The binder covered a surface of strands and loops on the TfoX N-terminal domain-containing protein from Actinomycetota. There, a hydrophobic patch rich in methionine lay among several arginines and a lysine, offering both nonpolar contacts and positive charges. All structures and outcomes described here were computed, and none was measured in an experiment.

Target sequence: MAYDLDLAERVRELVGGADERRMFGGLAFLVNGHMAVCVSGQGGLMVRVPAEETGALIGREHVEPMVMSGREVRGWIRVSTAGVSDTRRLRSWVDRGIAYARSLHPK

Starting binder, 89 residues: SRRRRIRREFRRIVERAVEDFDELEPDEEEALAHRQYRNILREVYRDVQEDPDDVDLIEEFLEQLSEEIDDPPAARIFRRASRRARRLL

The two are predicted to dock like this:
């Protein structure tokens, strides 16, 4: 399997009925028609955040920038499996991605 | 079919964007970034070829990426690709 099925189920329970789409080898959860979080095919949880917050967040333990083809992409972060190992931490990150997606114009 | 049309048209969009990068004259540091951007274009191409219904999210991703790139010619290429992809929705 290309992505962590157990993590995907944990996220599914937290988001509660969001649309899901398989993308880039992972599983994206949509809110307002926007990707809010993605269970990464490269491990961990991709979280959509405001571009201007990216720099501060990647300074935290367990948080890395999103890298695609060797290029850091602002507006996304990757939280390692360790960083979402417990439900409270996972919920906090999932809620952050949901909040950002809800702030965008609905699709 | 709609899915075959999206596969065909998105391929043309990606091919044009790659050609646009080839027409730029980057310095050494910019050349590495442009190679990485072309590889990103190839990744989104493969995603849409496998599932054309993803084009709506890929369009949004391309637009988001265009807003974050600090290289105006490169940003413009992604914005154009996003706008063209939007017409497929």
């Amino acid at each position: 399997m290309a992505y962590d099925l157990d993590l995907a189920e944990r996220v599914r329970e937290l988001v509660g009925g969001a649309d899901e789409r398989r993308m880039f080898g992972g599983l994206a959860f949509l809110v307002n028609g926007h990707m809010a979080v993605c269970v990464s095919g490269q491990g961990g949880l991709m979280v959509r955040v405001p571009a201007e917050e990216t720099g501060a967040l990647i300074g935290r333990e367990h948080v890395e920038p999103m890298v695609m083809s060797g290029r850091e992409v602002r507006g996304w972060i990757r939280v390692s499996t360790a960083g979402v190992s417990d439900t409270r931490r996972l919920r906090s990150w999932v809620d952050r991605g949901i909040a950002y997606a809800r702030s965008l114009h609905p699709k | 079919s709609r899915r075959r049309r999206i596969r065909r048209e998105f391929r043309r969009i990606v091919e044009r964007a790659v050609e646009d990068f080839d027409e730029l004259e980057p310095d050494e540091e910019e050349a590495l970034a442009h190679r990485q951007y072309r590889n990103i274009l190839r990744e989104v191409y493969r995603d849409v070829q496998e599932d054309p219904d993803d084009v709506d999210l890929i369009e949004e991703f391309l637009e988001q990426l265009s807003e974050e790139i600090d290289d105006p010619p490169a940003a413009r290429i992604f914005r154009r690709a996003s706008r063209r992809a939007r017409r497929l929705l």

The minibinder met the target with its second and third helices. On helix 2, Gln36, Tyr37, Ile40 and Glu43 lay along the target loop from Met68 to Arg71. On helix 3, Leu57, Ile58 and Phe61 covered hydrophobic residues, while Asp56, Glu60 and Glu68 formed salt bridges. Each round edited the best design so far and was compared with it.

## Round 1: Glu60→Asp

With Glu60→Asp, predicted binding was weaker, and the starting design stayed. From helix 3, the glutamate had hydrogen-bonded to target His34 and formed salt bridges with target Arg48 and Lys107. Aspartate has the same charge but is one methylene shorter, so it may have reached these partners poorly in this setting. The variant could not be placed reliably on the target, leaving that idea unchecked.

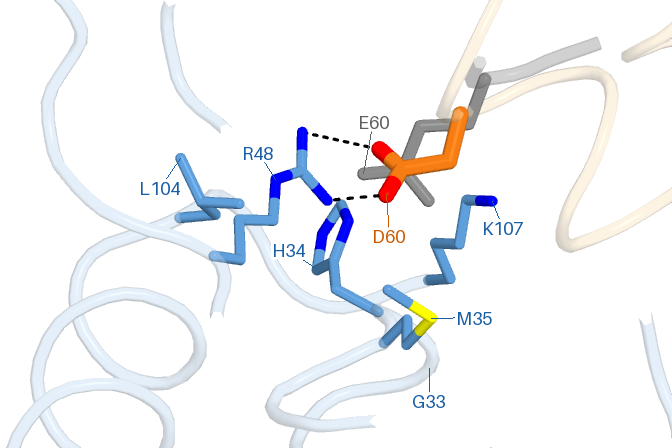
Glu60→Asp near target His34, Arg48 and Lys107, with the old side chain gray, the new one orange and target residues blue. Each close-up shows one of several predicted models, with close polar atoms joined by dashes; some don't hold up in repeat predictions, and the text doesn't count them.

## Round 2: Asp56→Glu

Asp56→Glu scored below the starting design and was set aside. The aspartate, on helix 3, had paired with target Arg21 while its backbone hydrogen-bonded to target Lys107. A longer side chain perhaps fitted that arrangement less well, but no trustworthy model of the new complex emerged.

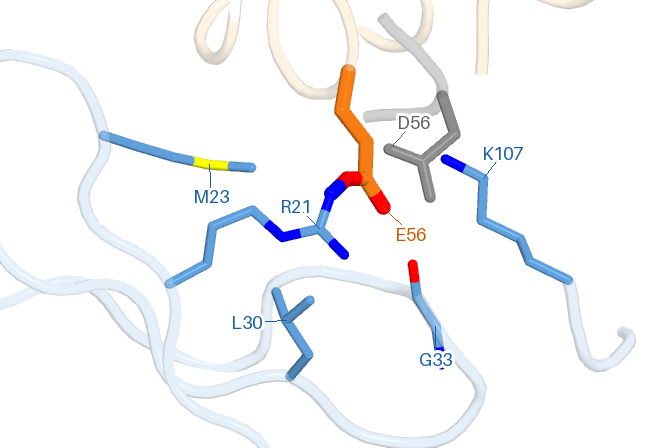
Asp56→Glu with target Arg21, Met23, Leu30 and Lys107.

## Round 3: Asp54→Ala

Asp54→Ala made predicted binding stronger and was carried forward. On helix 3, the aspartate had rested against target Met23, whereas alanine only grazed target Arg21 and Arg22. Binder Glu50 gained a salt bridge to target Arg22, and binder Asn39 replaced Glu43 in bonding to target Ser69, although binder Val44 left target Phe24. Removing a charge from beside a hydrophobic methionine plausibly helped.

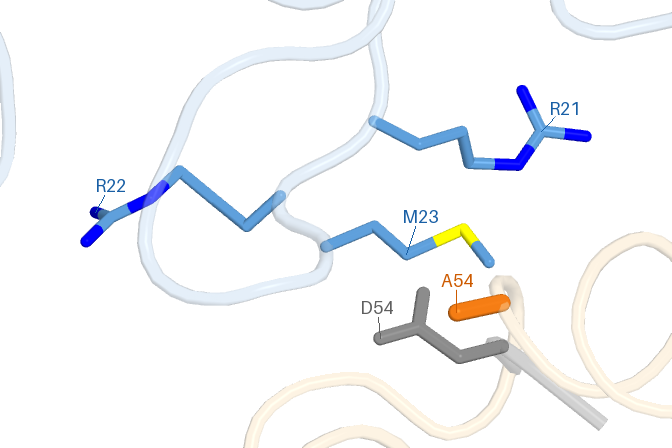
Asp54→Ala beside target Arg21, Arg22 and Met23.

## Round 4: Leu57→His

Leu57→His scored far below the best design so far and was dropped. The helix 3 leucine had nestled among target Arg21, Met23, Leu30 and His34. Histidine's rigid, polar ring was probably a poor match in shape and chemistry for this largely nonpolar spot, though the variant's placement was too uncertain to show its contacts.

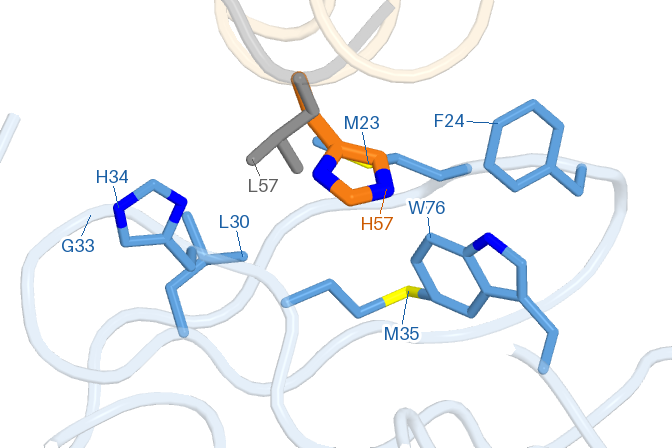
Leu57→His among target Met23, Leu30, His34 and Met35.

## Round 5: Glu60→Leu + Glu68→Tyr

Predicted binding was far weaker after Glu60→Leu + Glu68→Tyr, and neither edit was kept. On helix 3, Glu60 had bonded to target His34, Arg48 and Lys107, and Glu68 had formed a salt bridge with target Arg74. The variant found no dependable position. Taking acids away from a basic surface was a likely cause, but the cost could not be divided between the edits.

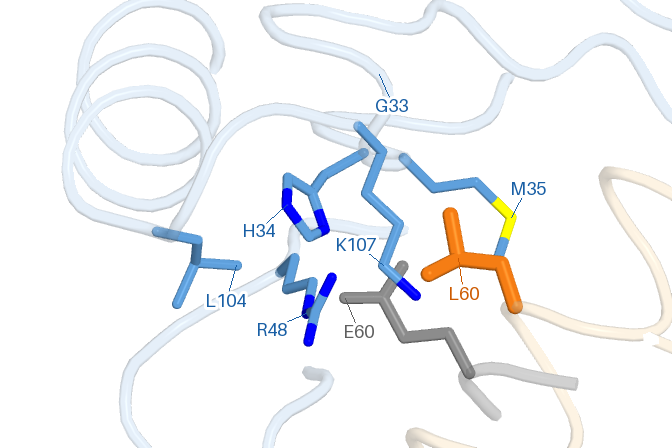
Glu60→Leu with target His34, Met35, Arg48 and Lys107.

## Round 6: Glu43→Asn

Glu43→Asn gave far weaker predicted binding and was discarded. The helix 2 glutamate had leaned on target Met68, while asparagine hydrogen-bonded to target Ser69 instead. The binder shifted, separating its Asn39, Glu50 and Ile58 from target Ser69, Arg22 and Met23, respectively. Glutamate's longer carbon stem may have steadied the helix in a way the new hydrogen bond could not.

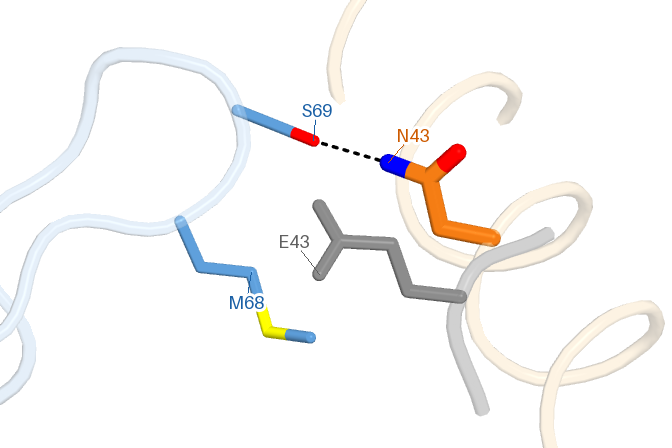
Glu43→Asn next to target Met68 and Ser69.

## Round 7: Asp53→Glu

Asp53→Glu left predicted binding about the same and was not adopted. Both residues hydrogen-bonded to target Arg21 through the backbone of helix 3, which probably explains why side-chain length mattered little.

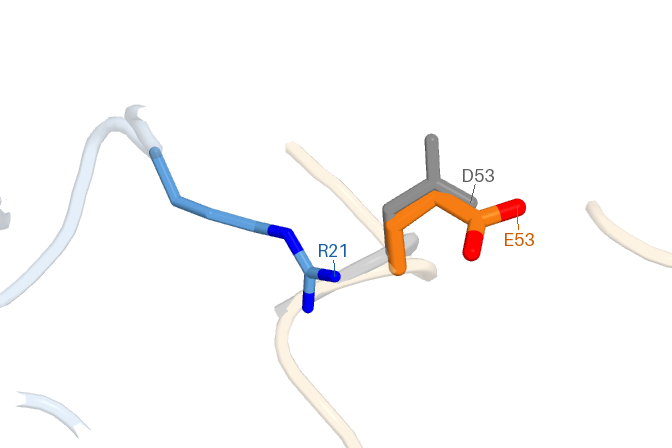
Asp53→Glu beside target Arg21.

## Round 8: Leu57→Ala

Leu57→Ala scored far above the best design so far and joined Ala54 in the binder. Leucine had touched target Arg21, Met23, Leu30 and His34, whereas alanine sat against target Met23 and Met35. Binder Glu60 gained a hydrogen bond to the backbone of target Met35, and binder Glu59 took over its salt bridge to target Lys107. Binder Asn39 and Asp56 lost hydrogen bonds.

A small side chain may have let helix 3 settle more closely against the target. That reading also fits the result with bulky histidine: a hydrophobic site can still have little room.

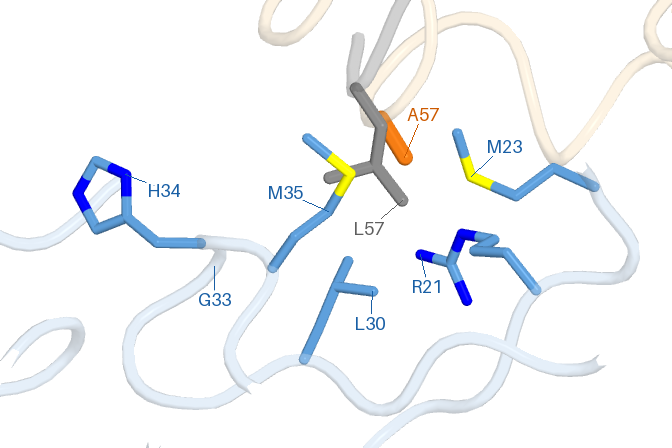
Leu57→Ala among target Arg21, Met23, Leu30 and Met35.

## Round 9: Ile58→Ala + Glu60→Asp

Together, Ile58→Ala + Glu60→Asp strengthened predicted binding, and both were kept. Isoleucine had pressed against target Met23, which alanine scarcely reached. Aspartate preserved the glutamate's hydrogen bonds to target His34 and the Met35 backbone, and its salt bridge to target Arg48. Binder Ala57 added contacts with target Arg21 and Leu30.

Glu60→Asp alone had scored below the start in round 1, when the binder still carried Leu57. A more closely seated helix might suit the shorter acid, but neither edit was isolated in this setting, so the gain belonged to the pair.

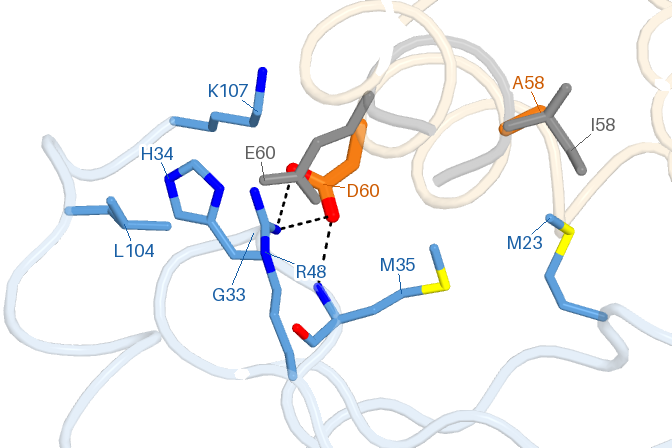
Ile58→Ala + Glu60→Asp with target Met23, His34, Met35 and Arg48.

## Round 10: Phe61→Asn + Glu63→Asn

Phe61→Asn + Glu63→Asn scored far below the best design so far, which stayed in place. From helix 3, phenylalanine had contacted target Phe24, Met35, Met68 and Val73, and Glu63 had paired with target Lys107. Binder Asn61 instead met target Met23, Phe24 and Trp76, while binder Asn63 had no lasting partner. The binder moved, and its Gln36 and Tyr37 lost hold of target Arg71. Losing the ring from a hydrophobic cluster was plausibly costly, though the missing charge could also have contributed.

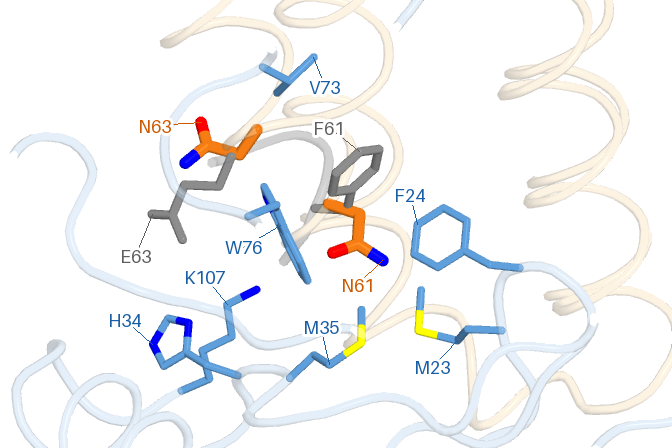
Phe61→Asn + Glu63→Asn with target Phe24, Met35, Val73, Trp76 and Lys107.

## Round 11: Phe61→Tyr

Predicted binding became far weaker with Phe61→Tyr, so phenylalanine remained. Of the target's Phe24, Met35, Met68 and Val73, tyrosine retained only Val73, and binder Gln36 lost its contacts with target Arg71. Tyrosine adds just a hydroxyl, but burying that group takes space and a hydrogen-bond partner, which this site may have lacked.

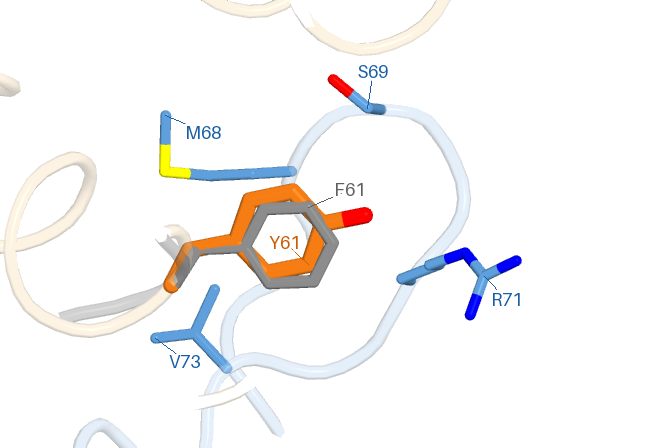
Phe61→Tyr, with the old binder laid onto the new pose, near target Met68, Ser69, Arg71 and Val73.

## Round 12: Glu50→Asp

Glu50→Asp scored about level with the best design so far and was not retained. By this stage the helix 2 glutamate had no persistent contact with the target, and neither did aspartate. Elsewhere, binder Gln36 gained a hydrogen bond to the backbone of target Gly70, and binder Glu68 exchanged its salt bridge with target Arg74 for contact with Ala51. These changes may have balanced out.

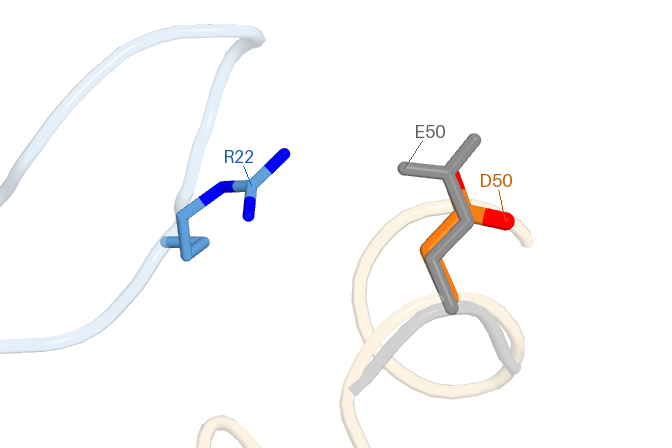
Asp replacing Glu at binder position 50, shown with target Arg22.

## Round 13: Asp53→Phe

After Asp53→Phe, predicted binding was essentially unchanged, and aspartate stayed. The backbone hydrogen bond to target Arg21 survived even the exchange of a small acid for an aromatic ring. As in round 7, this position appeared to work through its main chain.

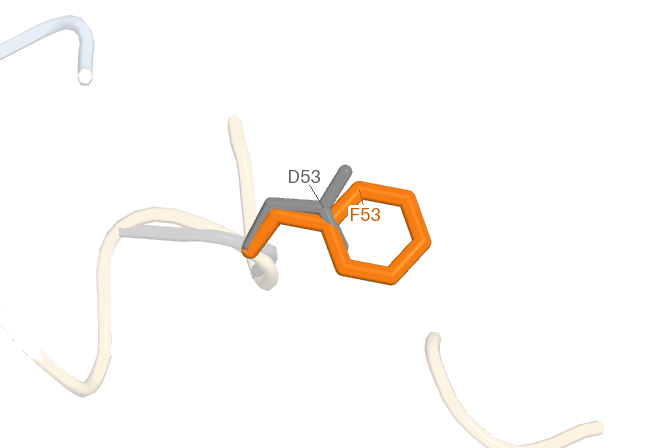
Asp53→Phe, with no target residue close enough to be drawn.

## Round 14: Asp56→Glu

Asp56→Glu scored roughly even with the best design so far and was not carried forward. Glutamate maintained the salt bridge to target Arg21 and touched target Leu30, but approached the like charge of target Asp19. Binder Ala57 lost contact with target Arg21 and Leu30, so gains and losses perhaps cancelled. The same edit had weakened predicted binding in round 2, a reminder that an edit's effect depends on the surrounding sequence.

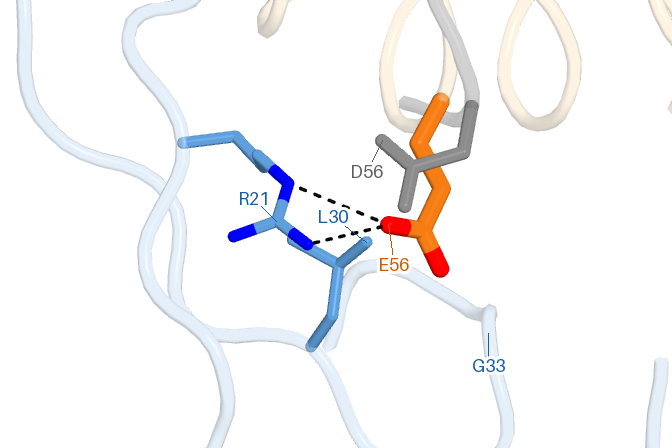
Asp56→Glu near target Arg21, Leu30 and Gly33.

## Round 15: Ala54→Pro

Ala54→Pro weakened predicted binding and was rejected. Alanine by now lay against target Met23, while proline only brushed target Arg21 and Arg22. Binder Val44 and Phe61 picked up contacts with that methionine, apparently without compensating. Proline restricts the backbone and lacks an amide hydrogen, so it may also have distorted this part of helix 3.

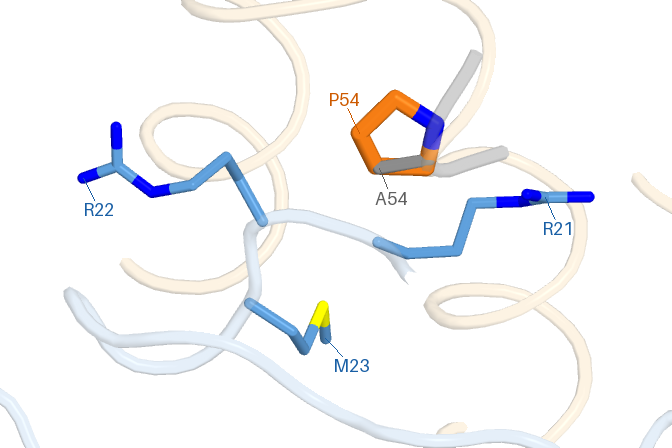
Ala54→Pro beside target Arg21, Arg22 and Met23.

## Round 16: Asp51→Pro

Asp51→Pro scored below the best design so far and was left out. In the loop between helices 2 and 3, aspartate had made glancing contact with target Arg22, and proline made none that lasted. Binder Phe61 and Glu68 gained contacts, while binder Ala57 lost target Leu30. These changes did not clearly explain the result, although a stiffer loop could have altered how helix 3 sat.

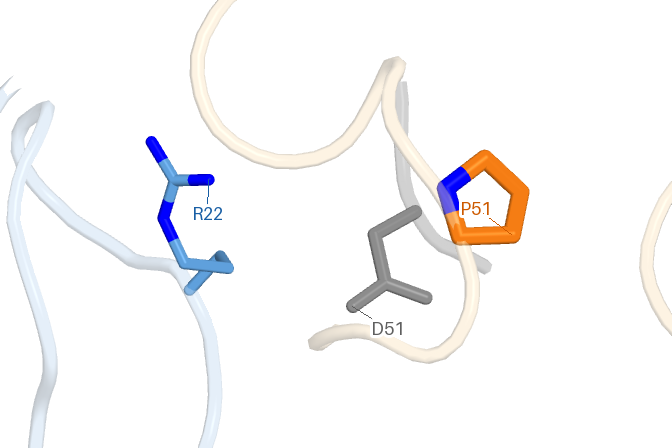
Asp51→Pro near target Arg22.

## The resulting design

The best design overall came from round 9 and carried Asp54→Ala + Leu57→Ala + Ile58→Ala + Glu60→Asp. Its predicted binding was far stronger than that of the start, and its interface was modelled with confidence.

Final sequence: SRRRRIRREFRRIVERAVEDFDELEPDEEEALAHRQYRNILREVYRDVQEDPDAVDAAEDFLEQLSEEIDDPPAARIFRRASRRARRLL

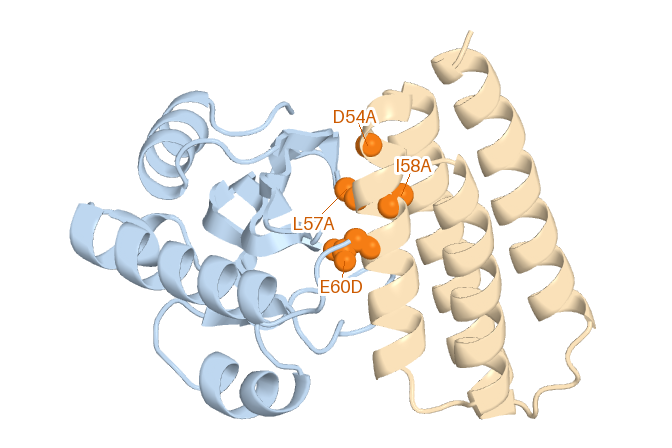
The whole final complex, with the target pale blue, the binder pale orange and side chains that differ from the start as orange spheres.

## What this target wants from a binder

The predictions favored small side chains where helix 3 crossed the target's strands. The clearest case was binder Ala57, against target Met23, Leu30 and Met35, supported by binder Ala54. Alanine at binder position 58 was favored only as tested, together with Asp60. Binder position 61 did best with phenylalanine, whose nonpolar ring spanned target Phe24, Met35, Met68 and Val73.

Around that core, the favored design set acids against the target's positive charges: binder Asp56 against Arg21, Asp60 against Arg48, Glu59 and Glu63 against Lys107, and Glu68 against Arg74. On helix 2, Ile40 and Glu43 covered target Met68, Gln36 and Tyr37 held target Arg71, and Asp47 bonded to the backbone of target Phe24. Binder positions 50 and 53 tolerated the replacements tried.

In the binder, the predictions argued against bulk at 57, polar groups at 61, asparagine at 43, proline at 51 or 54, and removing the acids at 60 and 68 together.